# Substitutions in an antibody Fv against Cupin

The starting design is an antibody Fv modelled against a largely loop-formed surface of Cupin. Its heavy chain covers a partly hydrophobic patch, and both chains meet an acidic loop nearby.

Target: MSPFIHTDQIESKTLFPGFHARMVHTDGLTIAHFRIEKGCILPLHDHPHEQVSNIIEGTLELTVGEETLACTPGTVVTIPGNTPHSAVALTDCYVIDIFRPVREDYR

Starting design: VH: QVQLVQSGAEVKKPGASVKVSCKASGYTIILYSMHWVRQAPGQGLEWMGRILPFDGSTKYAPRLQDRVTMTRDTSTSTVYMELSSLRSEDTAVYYCARRVQGEGFDYWGQGTTVTVSS VL: DVVMTQSPLSLPVTLGQPASISCKSSQSLLNRNGVTVLHWFQQRPGQSPRRLIYKVSNRASGVPDRFSGSGSGTDFTLKISRVEAEDVGVYYCMQSLDFVATFGQGTRLEIK

The predicted pose of the binder on its target:
Amino acid sequence: MSPFIHTDQIESKTLFPGFHARMVHTDGLTIAHFRIEKGCILPLHDHPHEQVSNIIEGTLELTVGEETLACTPGTVVTIPGNTPHSAVALTDCYVIDIFRPVREDYR
Amino acid sequence: QVQLVQSGAEVKKPGASVKVSCKASGYTIILYSMHWVRQAPGQGLEWMGRILPFDGSTKYAPRLQDRVTMTRDTSTSTVYMELSSLRSEDTAVYYCARRVQGEGFDYWGQGTTVTVSS
Amino acid sequence: DVVMTQSPLSLPVTLGQPASISCKSSQSLLNRNGVTVLHWFQQRPGQSPRRLIYKVSNRASGVPDRFSGSGSGTDFTLKISRVEAEDVGVYYCMQSLDFVATFGQGTRLEIK
Repeated sequence: MSPFIHTDQIESKTLFPGFHARMVHTDGLTIAHFRIEKGCILPLHDHPHEQVSNIIEGTLELTVGEETLACTPGTVVTIPGNTPHSAVALTDCYVIDIFRPVREDYR
Repeated sequence: QVQLVQSGAEVKKPGASVKVSCKASGYTIILYSMHWVRQAPGQGLEWMGRILPFDGSTKYAPRLQDRVTMTRDTSTSTVYMELSSLRSEDTAVYYCARRVQGEGFDYWGQGTTVTVSS
Repeated sequence: DVVMTQSPLSLPVTLGQPASISCKSSQSLLNRNGVTVLHWFQQRPGQSPRRLIYKVSNRASGVPDRFSGSGSGTDFTLKISRVEAEDVGVYYCMQSLDFVATFGQGTRLEIK
């Protein structure tokens, strides 16, 4: 099996309305390439996984715990496990999320 | 306008359980956490825990963790708090409160008096 | 285990005079982004608490400008510039660091 994976060859899954992900799972990580539609909201939730969100395109308003930022391209957001967070896409967004451990619920 | 309307007063015997409801209106409940706070007669406010209505995720005060259960029904915009194995020290007014991230509790329910007596 | 300590616990005040309530936390309430998560609530007799001040110094909607909050780190103050009869009640500080709420003991404000 090739270690090289092009995300165009991965099936997109809609995890929540307007949140479309193409995902790669390793032994220790899940990497999710999100395309997020303008105006869509991911309501306040948490999970045990540590998450790192990388804003590649667009502006995503992200609330982590008590803090909110309209995140622009180049913003890296670290979200400790079991930390409530929510998001609002102010534009169409492209975001790469990394989870540790593997998000088995995304498989 | 935002309103939090709680169920009516309850009288319970030690060892029983109580389930208090909090019906929300005037906003989309899955966008905000809901917290429960109680106040024993003549005492201060005690945080009991919170629920995230979107996914039902809960976090409870360690002192109450083994006796409290919080649930929700998003179709009726209602959250619930159930306290089991009641003791006389559980006699209190129980409040639900909506939290705005970073801004504390902006709306409170009217309170539900629970009296635990033999 | 953040402990919130209020003083005084009982505060008799003459109408029209200023009042000041102190709240001290056992640890800093400043988060990584420089936001201090300290809030004040008023509970009038027989009523639910209501929010007065959030994030140290921001007045909630409908709160008169005679109420003000200040402080940083571990030391915080609520002031009422001129006490009115409707201000009778119990005042609580609350911290919300780490998604847990912790209240001070309360300060009962009375008109003497």

All structures and binding outcomes here are computed rather than measured. Numbering runs sequentially along each chain, without an antibody numbering scheme. Each candidate is built on and compared with the current lead, initially the starting design.

## Heavy-chain L52N and D55F

In CDR-H2, Leu52 rests against target Leu44, His45, Asp46 and Pro84, while Asp55 touches target His45 near the like-charged Asp46. The pair seems to hurt predicted binding badly. No reliable pose emerges; lost hydrophobic contact at position 52 is a plausible cause.

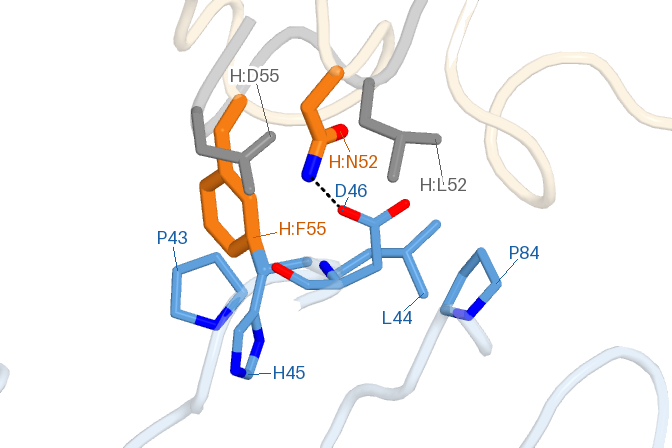
Heavy-chain L52N and D55F (old side chains gray, new orange) beside target Leu44, His45 and Asp46 (blue). Throughout, dashed lines are the polar contacts of just the one model drawn; only those that persist from model to model count as bonds in the text.

## Heavy-chain L52R and D55Y

The same residues, both touching target His45, become arginine and tyrosine. This variant is predicted to bind far worse. Its placement is uncertain, and either charge at 52 or bulk at 55 could be responsible.

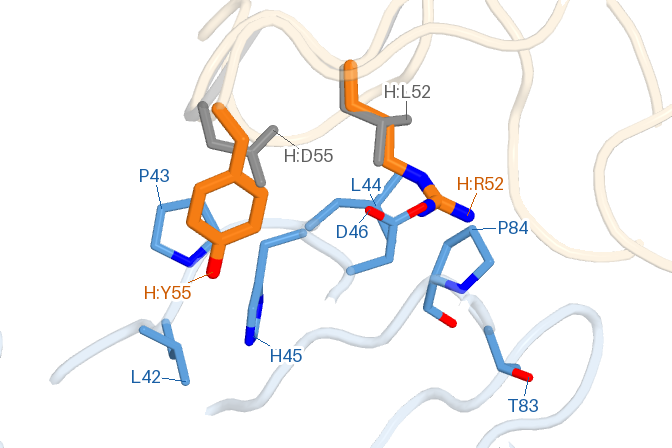
Heavy-chain L52R and D55Y overlaid on the earlier pose, near target His45, Asp46 and Pro84.

## Heavy-chain F54Y

Phe54, nestled against target Phe16, Leu42, Pro43 and His45, gains a hydroxyl. Predicted binding drops. There is no dependable pose, but a polar group may suit this mostly nonpolar patch poorly.

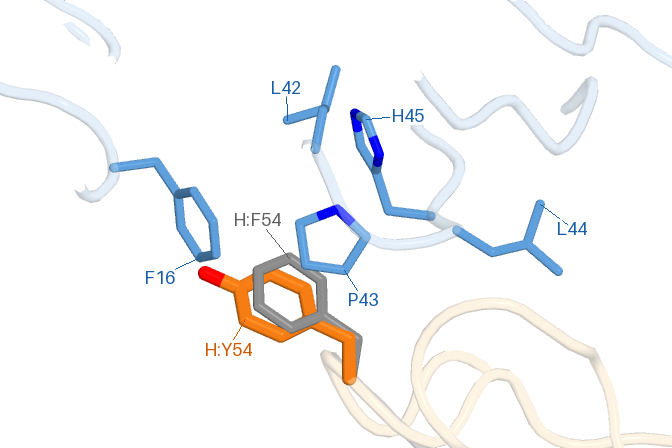
Heavy-chain F54Y with target Phe16, Leu42, Pro43 and His45.

## Heavy-chain L52N and light-chain S96G

Heavy-chain Leu52 lies against target Leu44 through Asp46, and light-chain Ser96 grazes target Glu66. Modelling suggests that replacing both greatly loosens binding. The complex is unresolved; suspicion again falls on losing the leucine, though neither substitution is isolated.

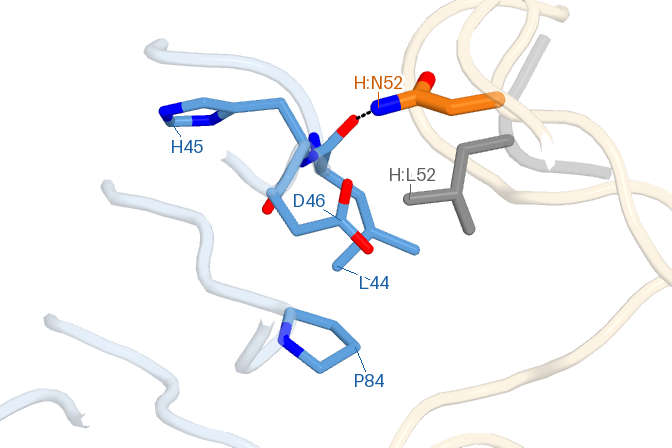
Heavy-chain L52N with target Leu44, His45, Asp46 and Pro84.

## Light-chain N31L

Asn31 in CDR-L1 only brushes target Glu66. Leucine leaves the predicted hold tighter and joins the current lead. It lies against target Glu66 and Glu67, probably covering the nonpolar stems of their side chains.

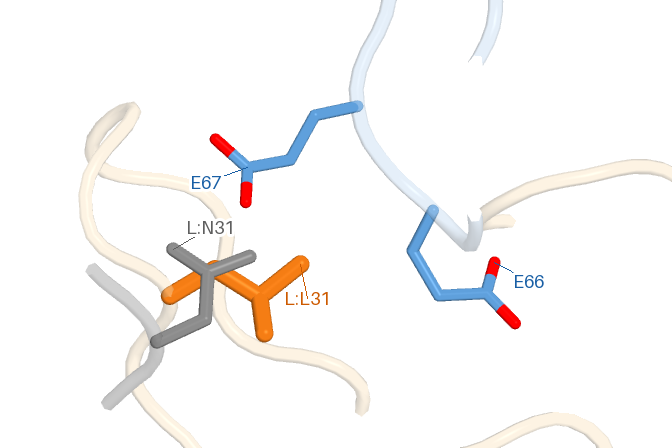
Light-chain N31L with target Glu66 and Glu67.

## Heavy-chain R99E and light-chain V37K

Heavy-chain Arg99 forms a salt bridge with target Glu66, which light-chain Val37 also touches. This candidate rates as a large loss for predicted binding. No trustworthy pose results. Repulsion between glutamates is a likely cause, though the lysine may contribute.

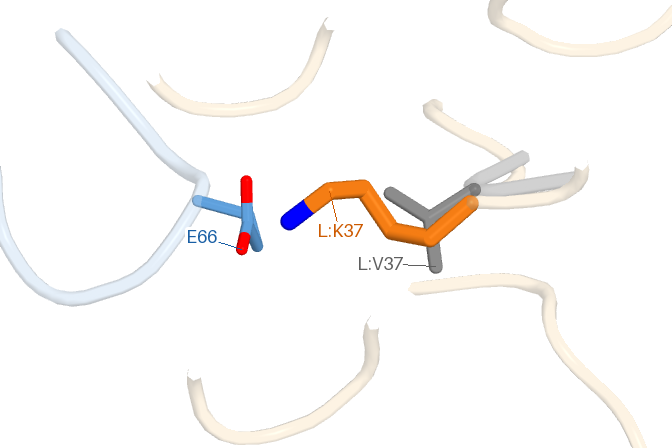
Light-chain V37K overlaid on the earlier pose, beside target Glu66.

## Heavy-chain I30V, S33D, F54W and R99G

Ile30 touches target Pro43, Ser33 skims target Leu44, Phe54 meets target Phe16, Pro43 and His45, and Arg99 pairs with target Glu66. Together the substitutions appear to damage predicted binding severely. The Fv cannot be placed reliably. Glycine cannot form the salt bridge, but all four remain suspects.

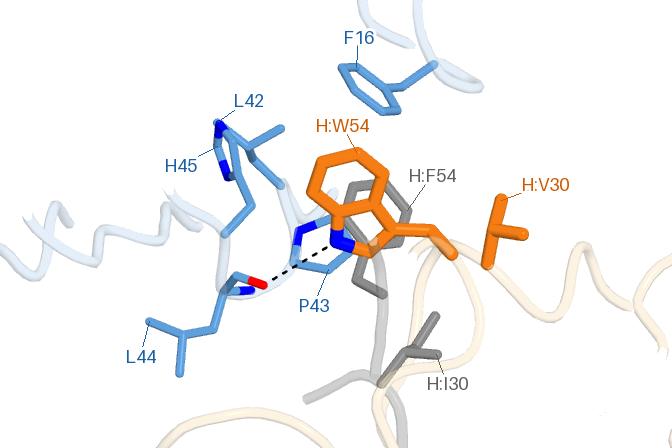
Heavy-chain F54W and I30V with target Phe16, Pro43 and His45.

## Light-chain L31H and N33H

Leu31 contacts target Glu66 and Glu67, and Asn33 contacts the latter. The double-histidine variant is expected to bind worse. His31 keeps only target Glu66, while His33 retains target Glu67. Light-chain Phe99 reaches target Glu66, but heavy-chain Phe54 loses target His45. Reduced coverage at position 31 may explain the decline.

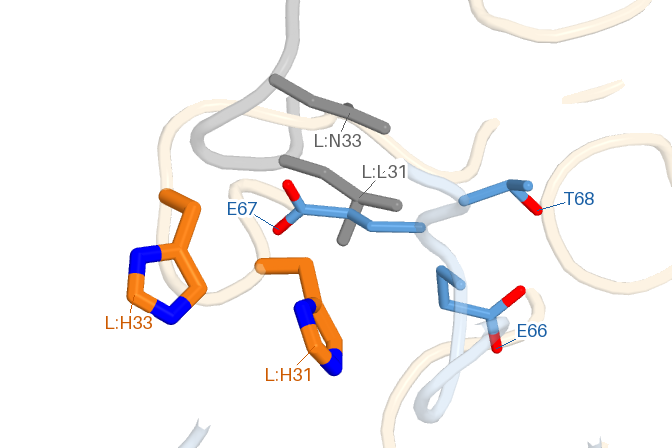
Light-chain L31H and N33H with target Glu66, Glu67 and Thr68.

## Heavy-chain R99K

Arg99, the CDR-H3 partner of target Glu66, becomes lysine. Predicted binding rises, and the substitution is carried forward. The salt bridge survives, and heavy-chain Gln101 gains contact with target Leu44. The slimmer cation may let the loop settle more closely.

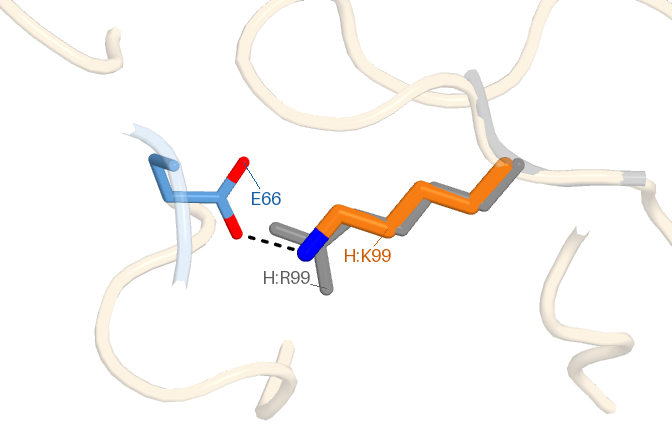
Heavy-chain R99K with target Glu66.

## Heavy-chain L52R and light-chain L31R

Arginines replace heavy-chain Leu52, beside target Leu44 through Asp46 and Pro84, and light-chain Leu31, beside target Glu66 and Glu67. Modelling indicates much looser binding. No credible pose appears. Despite the nearby acids, positive charge apparently cannot make up for losing both leucines.

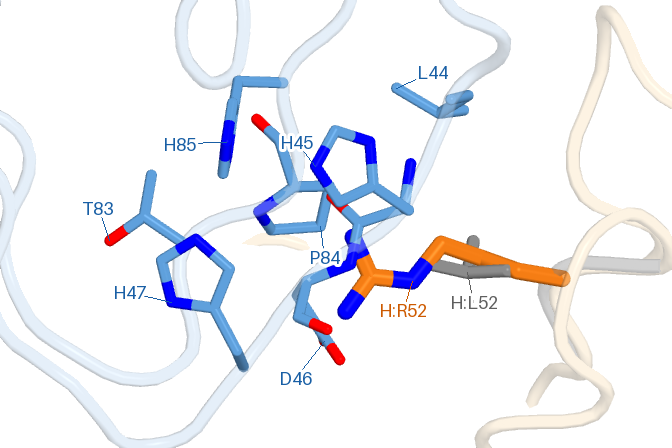
Heavy-chain L52R overlaid on the earlier pose, near target Leu44, Asp46 and Pro84.

## Heavy-chain G102R

Gly102 hydrogen-bonds through its backbone to target Glu66. Arginine leaves the predicted hold far looser. It keeps that bond, leans on the glutamate and bonds to its backbone too. Heavy-chain Phe54 gains target Leu42, and heavy-chain Gln101 trades target Leu44 for Glu66. However, light-chain Leu31 and Asn33 both lose target Glu67, suggesting that the added bulk displaces CDR-L1.

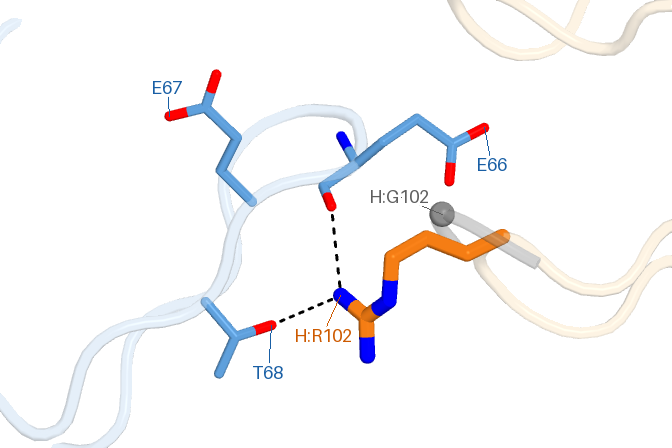
Heavy-chain G102R with target Glu66, Glu67 and Thr68.

## Light-chain R32S

Arg32 makes marginal contact with target Glu67. Serine rates as neutral for predicted binding, so the current lead stands. Its contact is equally faint, suggesting that the arginine's charge contributes little.

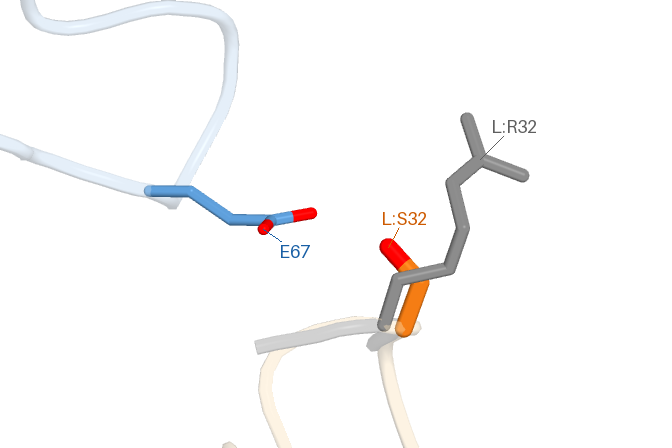
Light-chain R32S with target Glu67.

## Heavy-chain I29F and light-chain L30V, R32S and S96T

Heavy-chain Ile29 and light-chain Leu30 have no consistent target contact; light-chain Arg32 and Ser96 graze target Glu67 and Glu66, respectively. The set seems to help predicted binding, and all four are kept. Light-chain Ser32 now hydrogen-bonds to target Glu67 and light-chain Thr96 to target Glu66, while heavy-chain Phe54 regains target Leu42. The other two substituted residues remain off the interface. The new bonds may explain the gain, but R32S was neutral alone, so any benefit from it seems to need the accompanying changes.

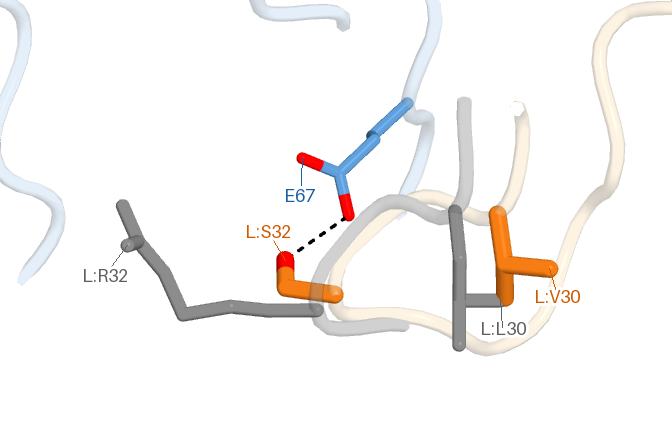
Light-chain R32S and L30V with target Glu67.

## Light-chain A60D

Ala60 in CDR-L2 has no lasting contact with the target. With aspartate, predicted binding stays about level, and the substitution is not adopted. The new residue also makes no stable contact, which probably explains the indifference.

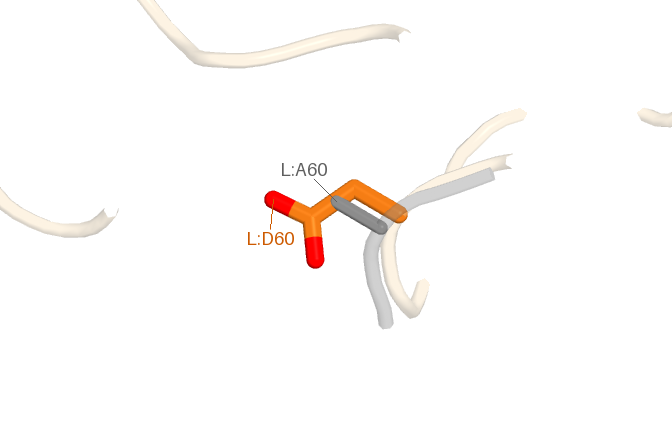
Light-chain A60D, with no target residue near enough to draw.

## Light-chain L31N and T96S

Leu31, against target Glu66 and Glu67, and Thr96, bonded to target Glu66, revert to their starting identities. The modelled complex suggests looser binding. Asn31 touches only target Glu67, and Ser96 lacks the hydrogen bond. Both losses plausibly matter, although only position 31 has been tested alone.

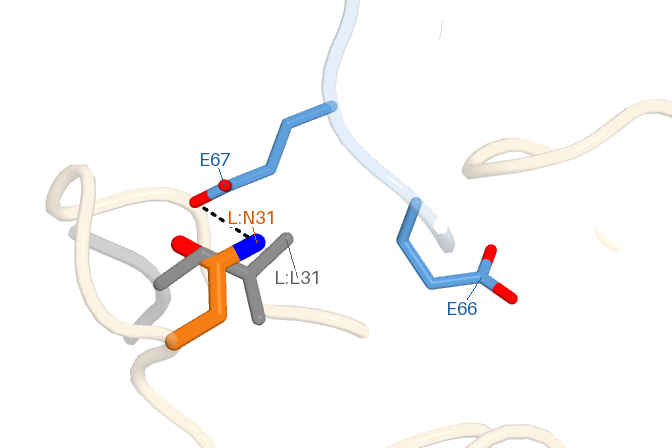
Light-chain L31N with target Glu66 and Glu67.

## Heavy-chain R50N

Arg50 forms a salt bridge with target Asp46. Asparagine leaves the predicted hold looser. The shorter, neutral residue no longer engages the target. Heavy-chain Leu52 and Phe54 also lose target Asp46 and Leu42, respectively, and light-chain Thr96 loses its bond to target Glu66. The bridge may therefore steady the wider interface.

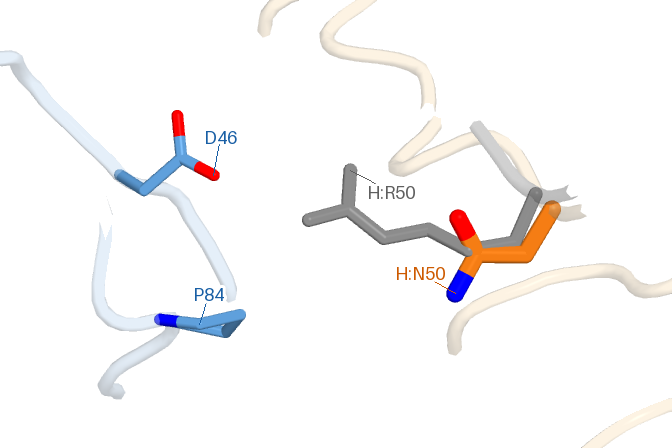
Heavy-chain R50N with target Asp46 and Pro84.

## Light-chain V37I and L97V

Val37 sits against target Glu66, while Leu97 makes no persistent contact. The pair counts as a win for predicted binding and enters the current lead. Ile37 keeps the same partner, Val97 stays off the interface, and light-chain Phe99 loses target Pro84. These contacts do not explain the gain.

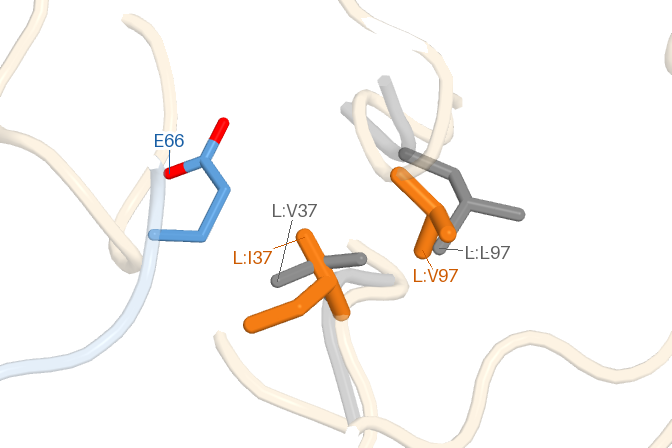
Light-chain V37I and L97V with target Glu66.

## The resulting design

This last candidate is the best overall, with far better predicted binding than the start and a confidently modelled interface. It carries heavy-chain I29F and R99K and light-chain L30V, N31L, R32S, V37I, S96T and L97V.

Final design: VH: QVQLVQSGAEVKKPGASVKVSCKASGYTFILYSMHWVRQAPGQGLEWMGRILPFDGSTKYAPRLQDRVTMTRDTSTSTVYMELSSLRSEDTAVYYCARKVQGEGFDYWGQGTTVTVSS VL: DVVMTQSPLSLPVTLGQPASISCKSSQSLVLSNGVTILHWFQQRPGQSPRRLIYKVSNRASGVPDRFSGSGSGTDFTLKISRVEAEDVGVYYCMQTVDFVATFGQGTRLEIK

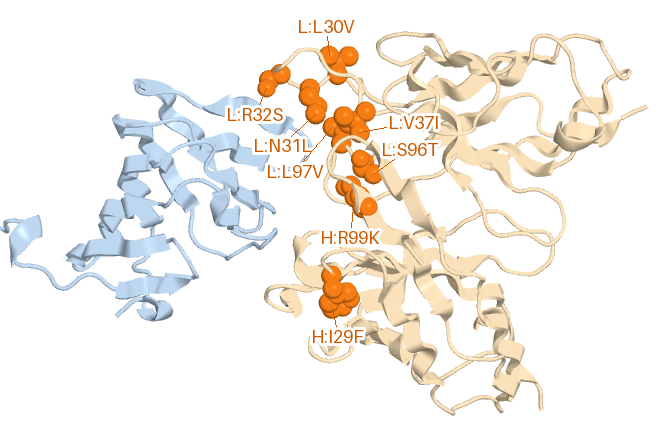
The final complex, with target pale blue, binder pale orange and side chains changed from the start as orange spheres.

## What Cupin wants from a binder

Around target Phe16, Leu42 through His45 and Pro84, the predictions favor hydrophobic side chains: heavy-chain Leu52 and Phe54, with heavy-chain Ile30 and Leu31 also covering target Pro43. They favor a cation for each of two acids, heavy-chain Arg50 for target Asp46 and heavy-chain Lys99, preferred over arginine, for target Glu66.

Target Glu66 and Glu67 also favor nonpolar cover, most clearly from light-chain Leu31. Light-chain Ile37 and the small hydrogen-bonding light-chain Ser32 and Thr96 fit here too, though their support comes only from combined substitutions.

The predictions argue against tyrosine at heavy-chain 54, arginine in place of heavy-chain Gly102, and removing either salt bridge. Polar or charged residues at heavy-chain 52 also look unfavorable, although they were only tried alongside other changes.